Redesigning a nanobody against a phage tail assembly chaperone-like protein

The target is a phage tail assembly chaperone-like domain-containing protein.

Target sequence: MIYKKAYPGNPLTTMEHLRQGRNNLLNACDWTQMPDCQLTNTEKAAWATYRQQLRDLPATYSNDNNIEDIVWPQTPID

Starting nanobody, numbered sequentially along the chain rather than by an antibody scheme: EVQLVESGGGLVQAGGSLGLSCSASGLISSILSMGWYRQAPGKQREFVARIDVAGRIDYADTVKGRFTISRDNAKNTVYLQMNSLKPEDTAVYYCSSESIFGEDYWGQGTLVTVSS

Backbone model:
């Protein structure tokens, strides 16, 4: 299994990739938790659950895992 | 790795409409956003529209009100409905995808020609 380089000559570990992806997903849905967003209470709660699953994700993996085998939480759209 | 396949390009009269689609396959769980760029001959590639994993949509100012991006998550497909087409919309339209790891993927492009 080959990790993709973050910098020339120094590829990211699985946990570095996981946290990068997790943070990017959290950033993309931060707006769902803003007090004045236009989601219903049910929709906000669904996004909060998804975001908690993302925050919990690093606890279930290690650098011994392959990045391709990470199971990412499903977004509440659909 | 993500593969993107576009369809829907063609020749259309000014004032007309045309729909594009882009299907994603491969590691689709890594997709942060999907969208469209276009490039007219001799010009820089320019942003057209984007939809992200949370459903946020952005448009270029030049297409707002005329173009609509939408997504069918069950099919991993995004659509670009282009209305009120003008000759200056003539370009090769590229589907694009941004991964949660910062990688960009591109389709082969589909030509849209708007004749007056």
């Amino acid at each position: 299994m080959i990790y993709k380089k973050a910098y020339p000559g120094n590829p990211l570990t699985t946990m570095e990739h996981l946290r990068q992806g997790r943070n990017n997903l959290l950033n993309a849905c931060d707006w769902t938790q803003m007090p004045d967003c236009q989601l219903t209470n049910t929709e906000k709660a669904a996004w909060a659950t998804y975001r908690q699953q993302l925050r919990d994700l690093p606890a279930t993996y290690s650098n011994d895992n392959n990045i391709e085998d990470i199971v990412w939480p499903q977004t509440p759209i659909d | 790795e993500v593969q993107l396949v576009e369809s829907g390009g063609g020749l259309v009269q000014a004032g007309g409409s045309l729909g594009l689609s882009c299907s994603a396959s491969g590691l689709i769980s890594s997709i942060l956003s999907m969208g469209w760029y276009r490039q007219a001959p001799g010009k820089q590639r320019e942003f057209v529209a984007r939809i992200d994993v949370a459903g946020r949509i952005d448009y270029a100012d030049t297409v707002k009100g005329r173009f609509t991006i939408s997504r069918d998550n069950a099919k991993n497909t995004v659509y670009l409905q282009m209305n009120s087409l003008k000759p200056e919309d003539t370009a090769v339209y590229y589907c694009s995808s941004e991964s949660i790891f910062g990688e960009d993927y591109w389709g082969q492009g589909t030509l849209v020609t708007v004749s007056s």

Every complex here is a computed model, and every binding outcome is a prediction rather than a measurement.

Round 1. We begin with R56Y, in the binder's CDR2, and predicted binding is reduced relative to the starting design. The original arginine lies against W31 of the target, whereas the tyrosine finds no lasting contact. An aromatic ring might seem a natural partner for tryptophan, but arginine also stacks well on such rings, and its flat charged group sits at the end of a flexible chain. That reach probably lets it meet the target where the stiffer tyrosine cannot. The starting design remains the incumbent, our best design so far.

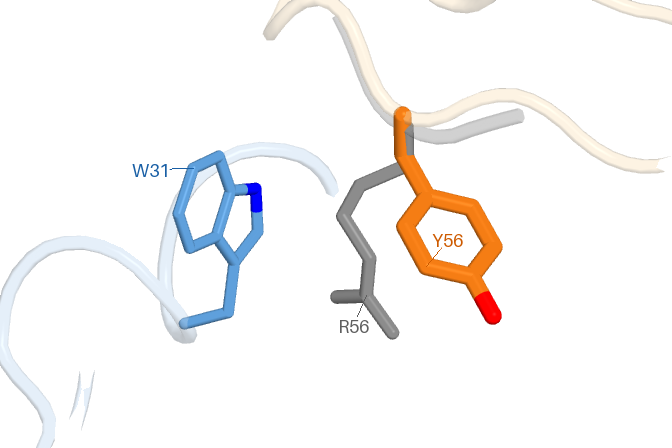
R56Y beside target W31, with the old side chain in gray, the new one in orange and the target's residues in blue. In every panel, a dashed line is a polar contact in that particular model; the text counts only contacts that most of the models share.

Round 2. Next comes I100F, in CDR3, and predicted binding is sharply reduced. The isoleucine nestles against target G21, L25 and W72, and makes a backbone hydrogen bond to target N24. With phenylalanine, the binder can no longer be placed reliably on the target, so we have no new contacts to compare. Both side chains are hydrophobic, which suggests that this patch selects for shape as well, and that a broad ring is a poor substitute for a compact, branched chain. We keep I100.

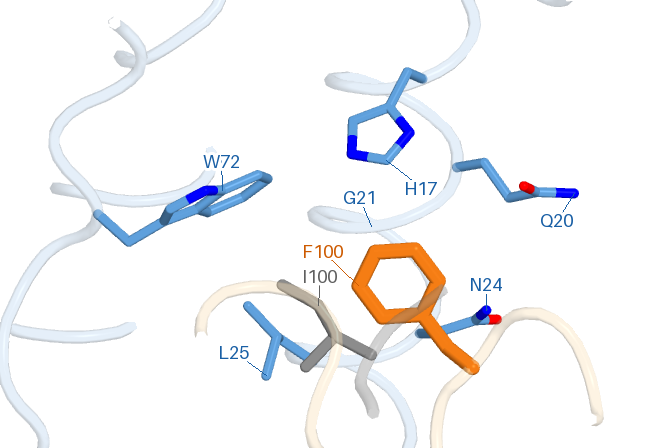
I100F with target H17, Q20, G21, N24, L25 and W72.

Round 3. With A54P, back in CDR2, predicted binding is greatly reduced. The alanine tucks in among target C29, W31 and W47, while the proline variant yields no trustworthy binding arrangement. A plausible reading is that the space by the target's tryptophans accepts a methyl group and little else. Proline also restricts the backbone and removes its amide hydrogen, either of which could disturb the loop. The incumbent stands.

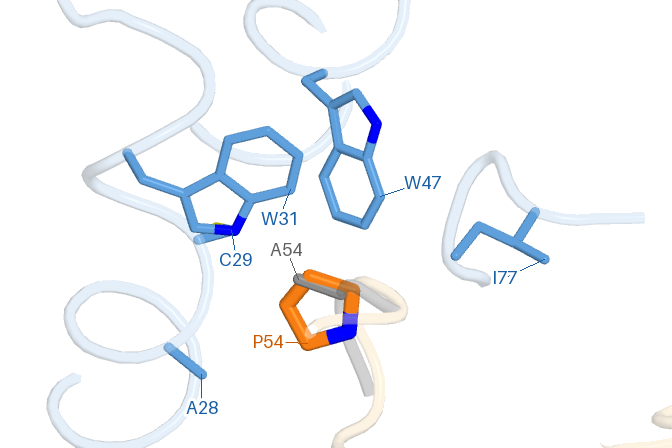
A54P laid onto the earlier design's pose, with target A28, C29, W31, W47 and I77.

Round 4. Predicted binding is reduced by the CDR3 mutation F101M. The phenylalanine ring gathers together target H17, G21, I67 and W72, bridging stretches that are far apart in the target's sequence. Methionine keeps H17 and picks up Q20 but lets go of the rest, and the binder shifts on the target. A thin, flexible side chain seems unable to fill the space that the ring covers. F101 stays.

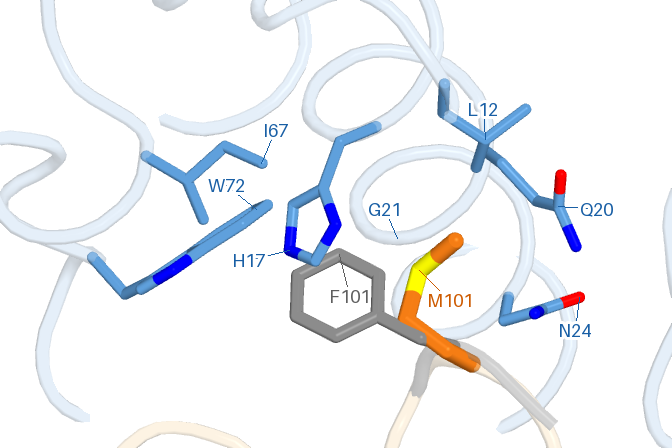
F101M among target L12, H17, Q20, G21, N24, I67 and W72.

Round 5. G55W puts a tryptophan into CDR2, and predicted binding is improved. The glycine only grazes target I77, whereas the tryptophan rests against D78, at the end of the target chain. Its neighbours change too: binder A54 gains a backbone hydrogen bond to target W31, while binder V53 loses its contact with target L25. In this design, the benefit could come from the added surface of the ring, from a better seating of the loop, or from both. The G55W variant becomes the incumbent.

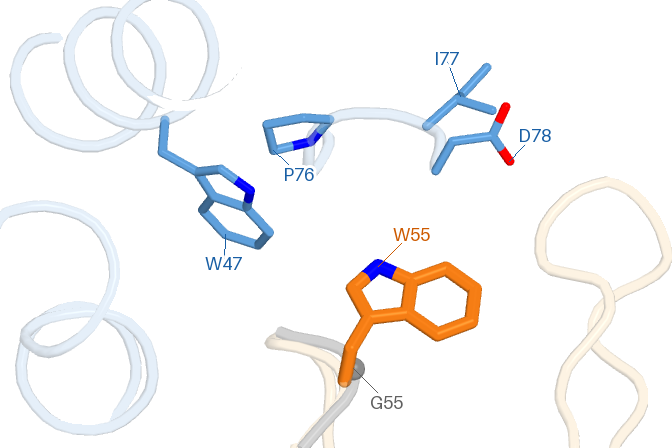
G55W with target W47, P76, I77 and D78.

Round 6. On that background we try A54M, and predicted binding is strongly reduced. In the incumbent, this CDR2 alanine touches target C29, W31 and W47 and also has its new backbone hydrogen bond to W31. With methionine, no dependable complex emerges. Methionine lacks proline's backbone constraints, yet it fares badly too, so the simplest inference covering both is a shortage of room. The alanine is retained.

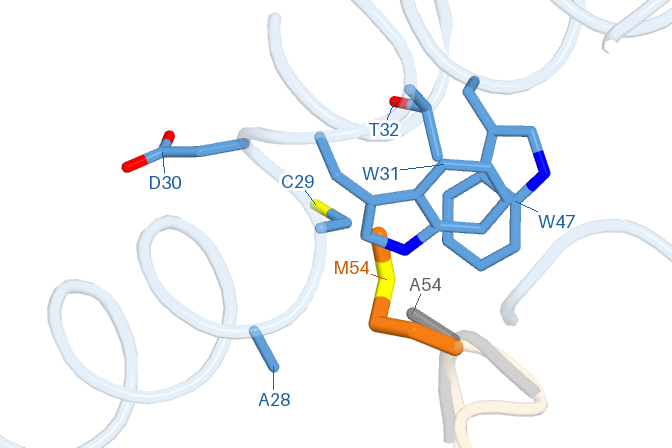
A54M superimposed on the earlier design's pose, with target A28, C29, D30, W31, T32 and W47.

Round 7. L32G removes a side chain from CDR1, and predicted binding is greatly reduced. In the incumbent, the leucine makes only glancing contact with target N24, L25 and A28, yet without it the binder has no well-defined position on the target. Such light contacts hardly explain so large an effect. The leucine may help support the binder's own loops, and glycine may add unhelpful flexibility. We keep L32.

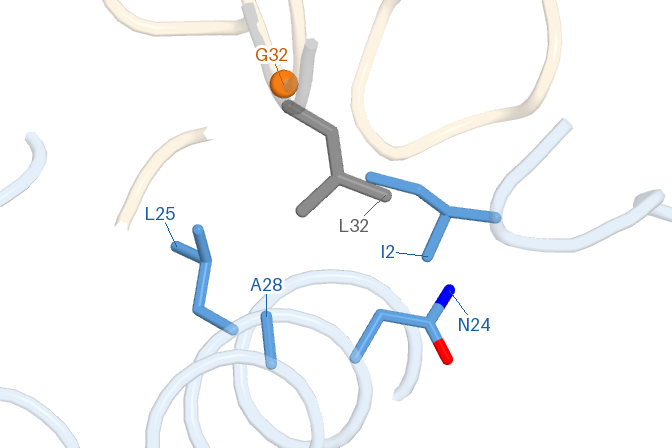
L32G near target I2, N24, L25 and A28.

Round 8. Two mutations arrive together, I28R+D104H, in CDR1 and CDR3 respectively, and predicted binding is improved. Neither original residue has a stable contact with the target. The new R28 just brushes target E68, H104 still has no steady partner, and binder F101 gains a backbone hydrogen bond to target Q20. Adding an arginine and removing an aspartate both make the binder more positive, which may suit acidic target residues such as E68. We cannot assign the gain to either mutation alone, and both pass into the new incumbent alongside W55.

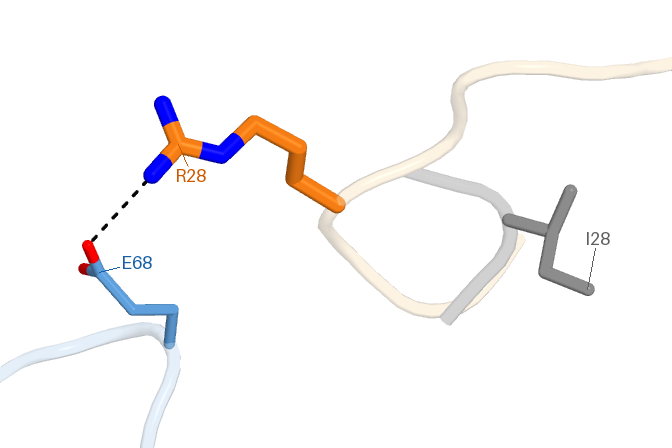
I28R and target E68, with the old binder laid onto the new pose.

Round 9. We return to CDR1 with L32M, and predicted binding is reduced. In the current incumbent the leucine sits against target N24 and L25, and methionine reaches the same residues. The visible difference lies elsewhere, in the loss of the backbone hydrogen bond from binder F101 to target Q20. Taken with the glycine result, this suggests that leucine's branched shape helps organize the surrounding interface, including CDR3. The incumbent holds.

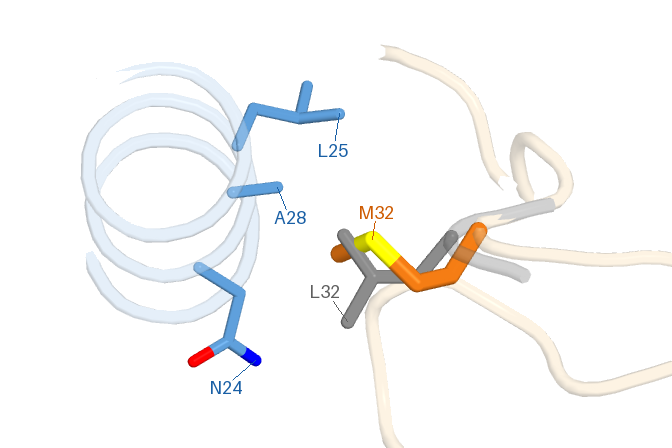
L32M with target N24, L25 and A28.

Round 10. Under R28I+W55G, which restores two starting residues, predicted binding is reduced. Binder position 28 gives up its faint contact with target E68, and position 55 trades packing against target D78 for a light touch on I77. Binder L32 also leaves target L25, and binder A54 loses its backbone hydrogen bond to target W31. A new hydrogen bond from framework residue N73 to the backbone of target I77 apparently does not compensate. Because the reversions come together, we cannot divide the cost between them. R28 and W55 both remain.

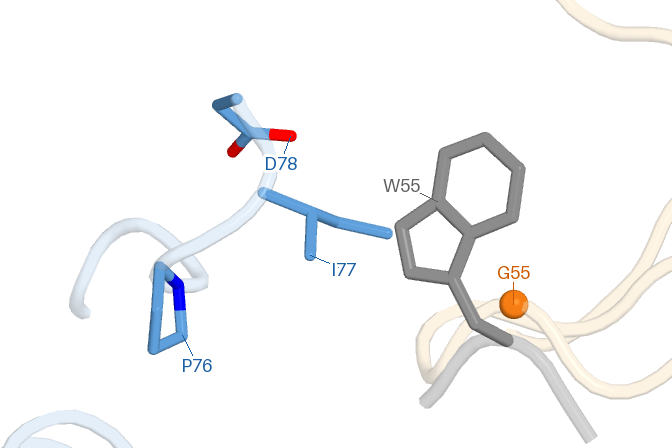
W55G with target P76, I77 and D78.

Round 11. The mutation is G102K, in CDR3, and predicted binding is sharply reduced. The glycine makes a backbone hydrogen bond to target K5, whereas the lysine variant cannot be positioned with any confidence. Glycine can adopt backbone angles that other residues find costly, and the loop may need that freedom here. Lysine would also bring bulk and positive charge close to a target lysine. Either explanation is plausible, and G102 stays.

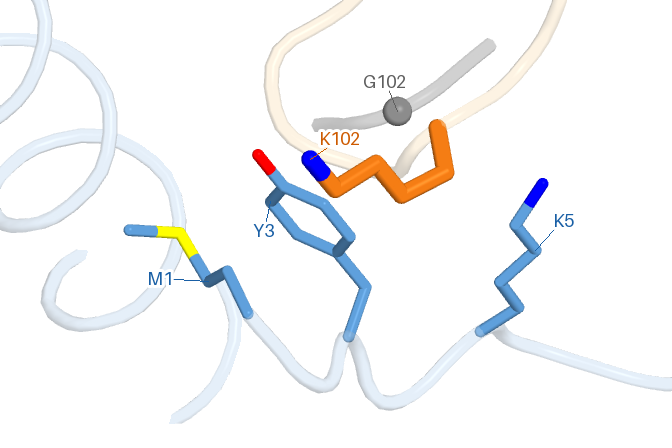
G102K placed on the earlier design's pose, with target M1, Y3 and K5.

Round 12. I100L exchanges a CDR3 residue for its isomer, and predicted binding is greatly reduced. Locally, little seems to change: leucine still meets target G21, L25 and W72 and keeps the backbone hydrogen bond to N24. Next door, however, binder F101 loses both its packing against target W72 and its backbone hydrogen bond to Q20. Binder L32 also parts from target L25, while binder S29 gains contact with W72. Moving the branch point by one carbon appears to unsettle the neighbours, which fits the sensitivity to shape suggested by phenylalanine. The isoleucine remains.

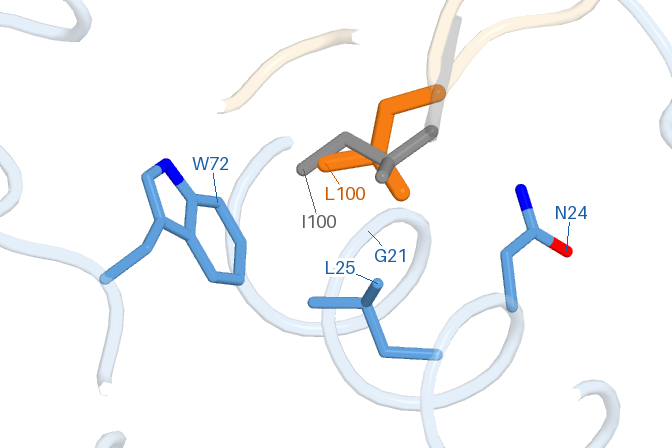
I100L with target G21, N24, L25 and W72.

Round 13. With S30R, in CDR1, predicted binding is improved. The serine skims target W72, and the arginine skims both W72 and E68. These contacts are too light to explain the gain on their own. One possibility is a longer-range attraction between the added positive charge and acidic residues on the target, which would not require a fixed salt bridge. R30 is carried forward in the new incumbent.

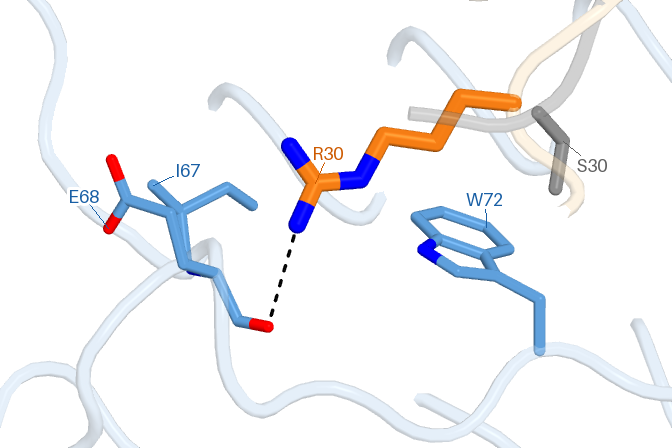
S30R near target I67, E68 and W72.

Round 14. One position along in CDR1 we make I31L, and predicted binding is reduced. Neither isoleucine nor leucine holds a contact with the target here, so the effect is presumably indirect. Binder R30 gains a salt bridge with target D78, but CDR2 loosens: A54 loses its backbone hydrogen bond to target W31, and W55 comes away from target L39 and W47, against which it rests in the current incumbent. Binder I31 may therefore help set how the loops are presented. It is kept.

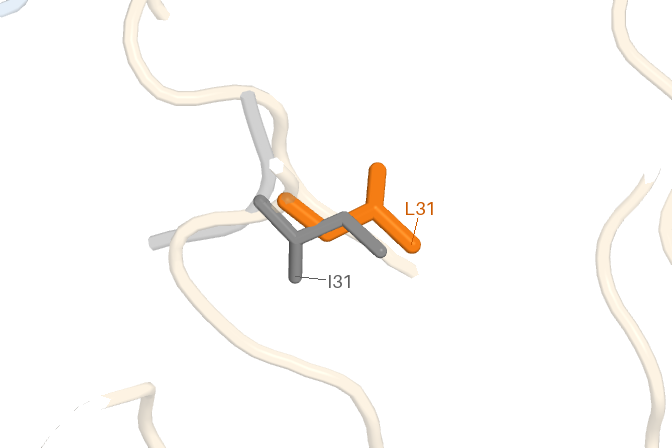
I31L in the binder, with no target residue close enough to be drawn.

Round 15. L32M+R56N alters CDR1 and CDR2 at once, and predicted binding is strongly reduced. Methionine again keeps the contacts with target N24 and L25. Asparagine preserves the hydrogen bond that R56 now makes to the backbone of target A28, but loses the packing against W31. The binder shifts, with R30 settling against target W72 and A54 against target A28. Meanwhile A54 loses its packing with target W31, W55 leaves target L39, and F101 loses its backbone hydrogen bond to target Q20. Earlier rounds make both positions suspects, but this pair does not tell us their shares. Neither mutation is adopted.

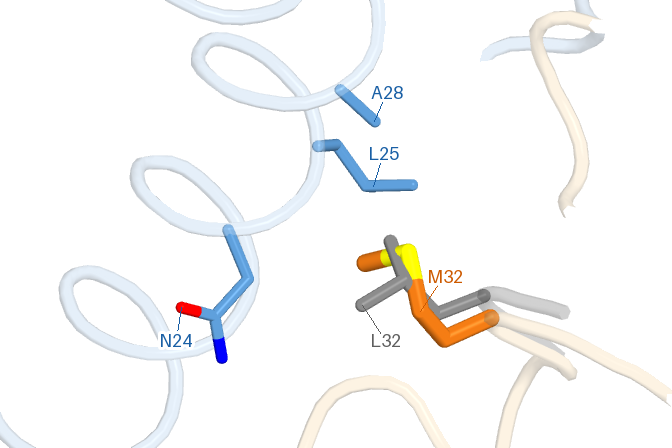
The L32M mutation of this pair, with target N24, L25 and A28.

Round 16. We make W55G on its own, and predicted binding is essentially unchanged. The tryptophan lies against target L39, W47 and I77, while glycine retains only a slight touch on I77. The binder shifts, and its A54 loses the backbone hydrogen bond to target W31. The contacts do not explain why these losses cost so little. Since tryptophan helps in round 5, its value seems to depend on the rest of the binder, and the later mutations may have made it dispensable. The incumbent keeps W55.

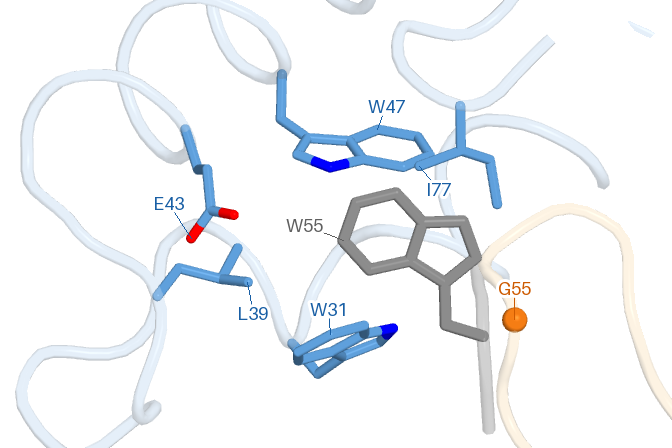
W55G with target W31, L39, E43, W47 and I77.

The best design overall is the incumbent from round 13, which carries I28R+S30R+G55W+D104H. Its predicted binding is greatly improved over the start, and its interface is modelled with confidence.

Final sequence: EVQLVESGGGLVQAGGSLGLSCSASGLRSRILSMGWYRQAPGKQREFVARIDVAWRIDYADTVKGRFTISRDNAKNTVYLQMNSLKPEDTAVYYCSSESIFGEHYWGQGTLVTVSS

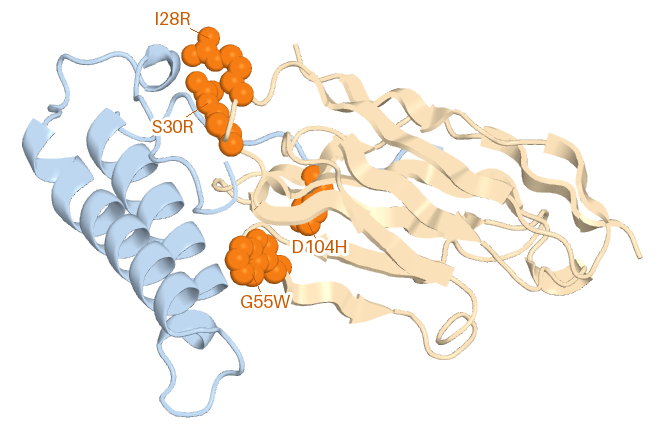
The whole final complex, with the target in pale blue, the binder in pale orange and the side chains that differ from the start as orange spheres.

What does this target want from a binder? The predictions favor a closely fitted hydrophobic core in CDR3: isoleucine at position 100 against target G21, L25 and W72, and phenylalanine at 101 against target Y7, H17, G21, I67 and W72. Backbone hydrogen bonds to target N24 and Q20 accompany that packing, and glycine is favored at 102. Further along the loop, binder E103 and Y105 meet target Y7 and K4, although no round tests them.

In CDR2, the predictions favor a small alanine at 54, by target C29, W31 and W47, and a long arginine at 56 that reaches W31 and the backbone of A28. The untested V53 rests on target L25 and T75, and tryptophan at 55 is accommodated but appears optional in the final design. In CDR1, leucine is favored at 32, against target N24 and L25, with isoleucine at 31 as likely support.

The predicted gains come from the edges of the interface, at positions that start with little or no contact, and mostly from mutations that make the binder more positive, including arginines near target E68. That preference does not extend to lysine at 102. The changes to avoid are enlarging position 54, stripping the side chain from 32, replacing R56 with a residue that cannot reach target W31, and reshaping the hydrophobic residues already in place, where even exchanging isoleucine for leucine can greatly reduce predicted binding.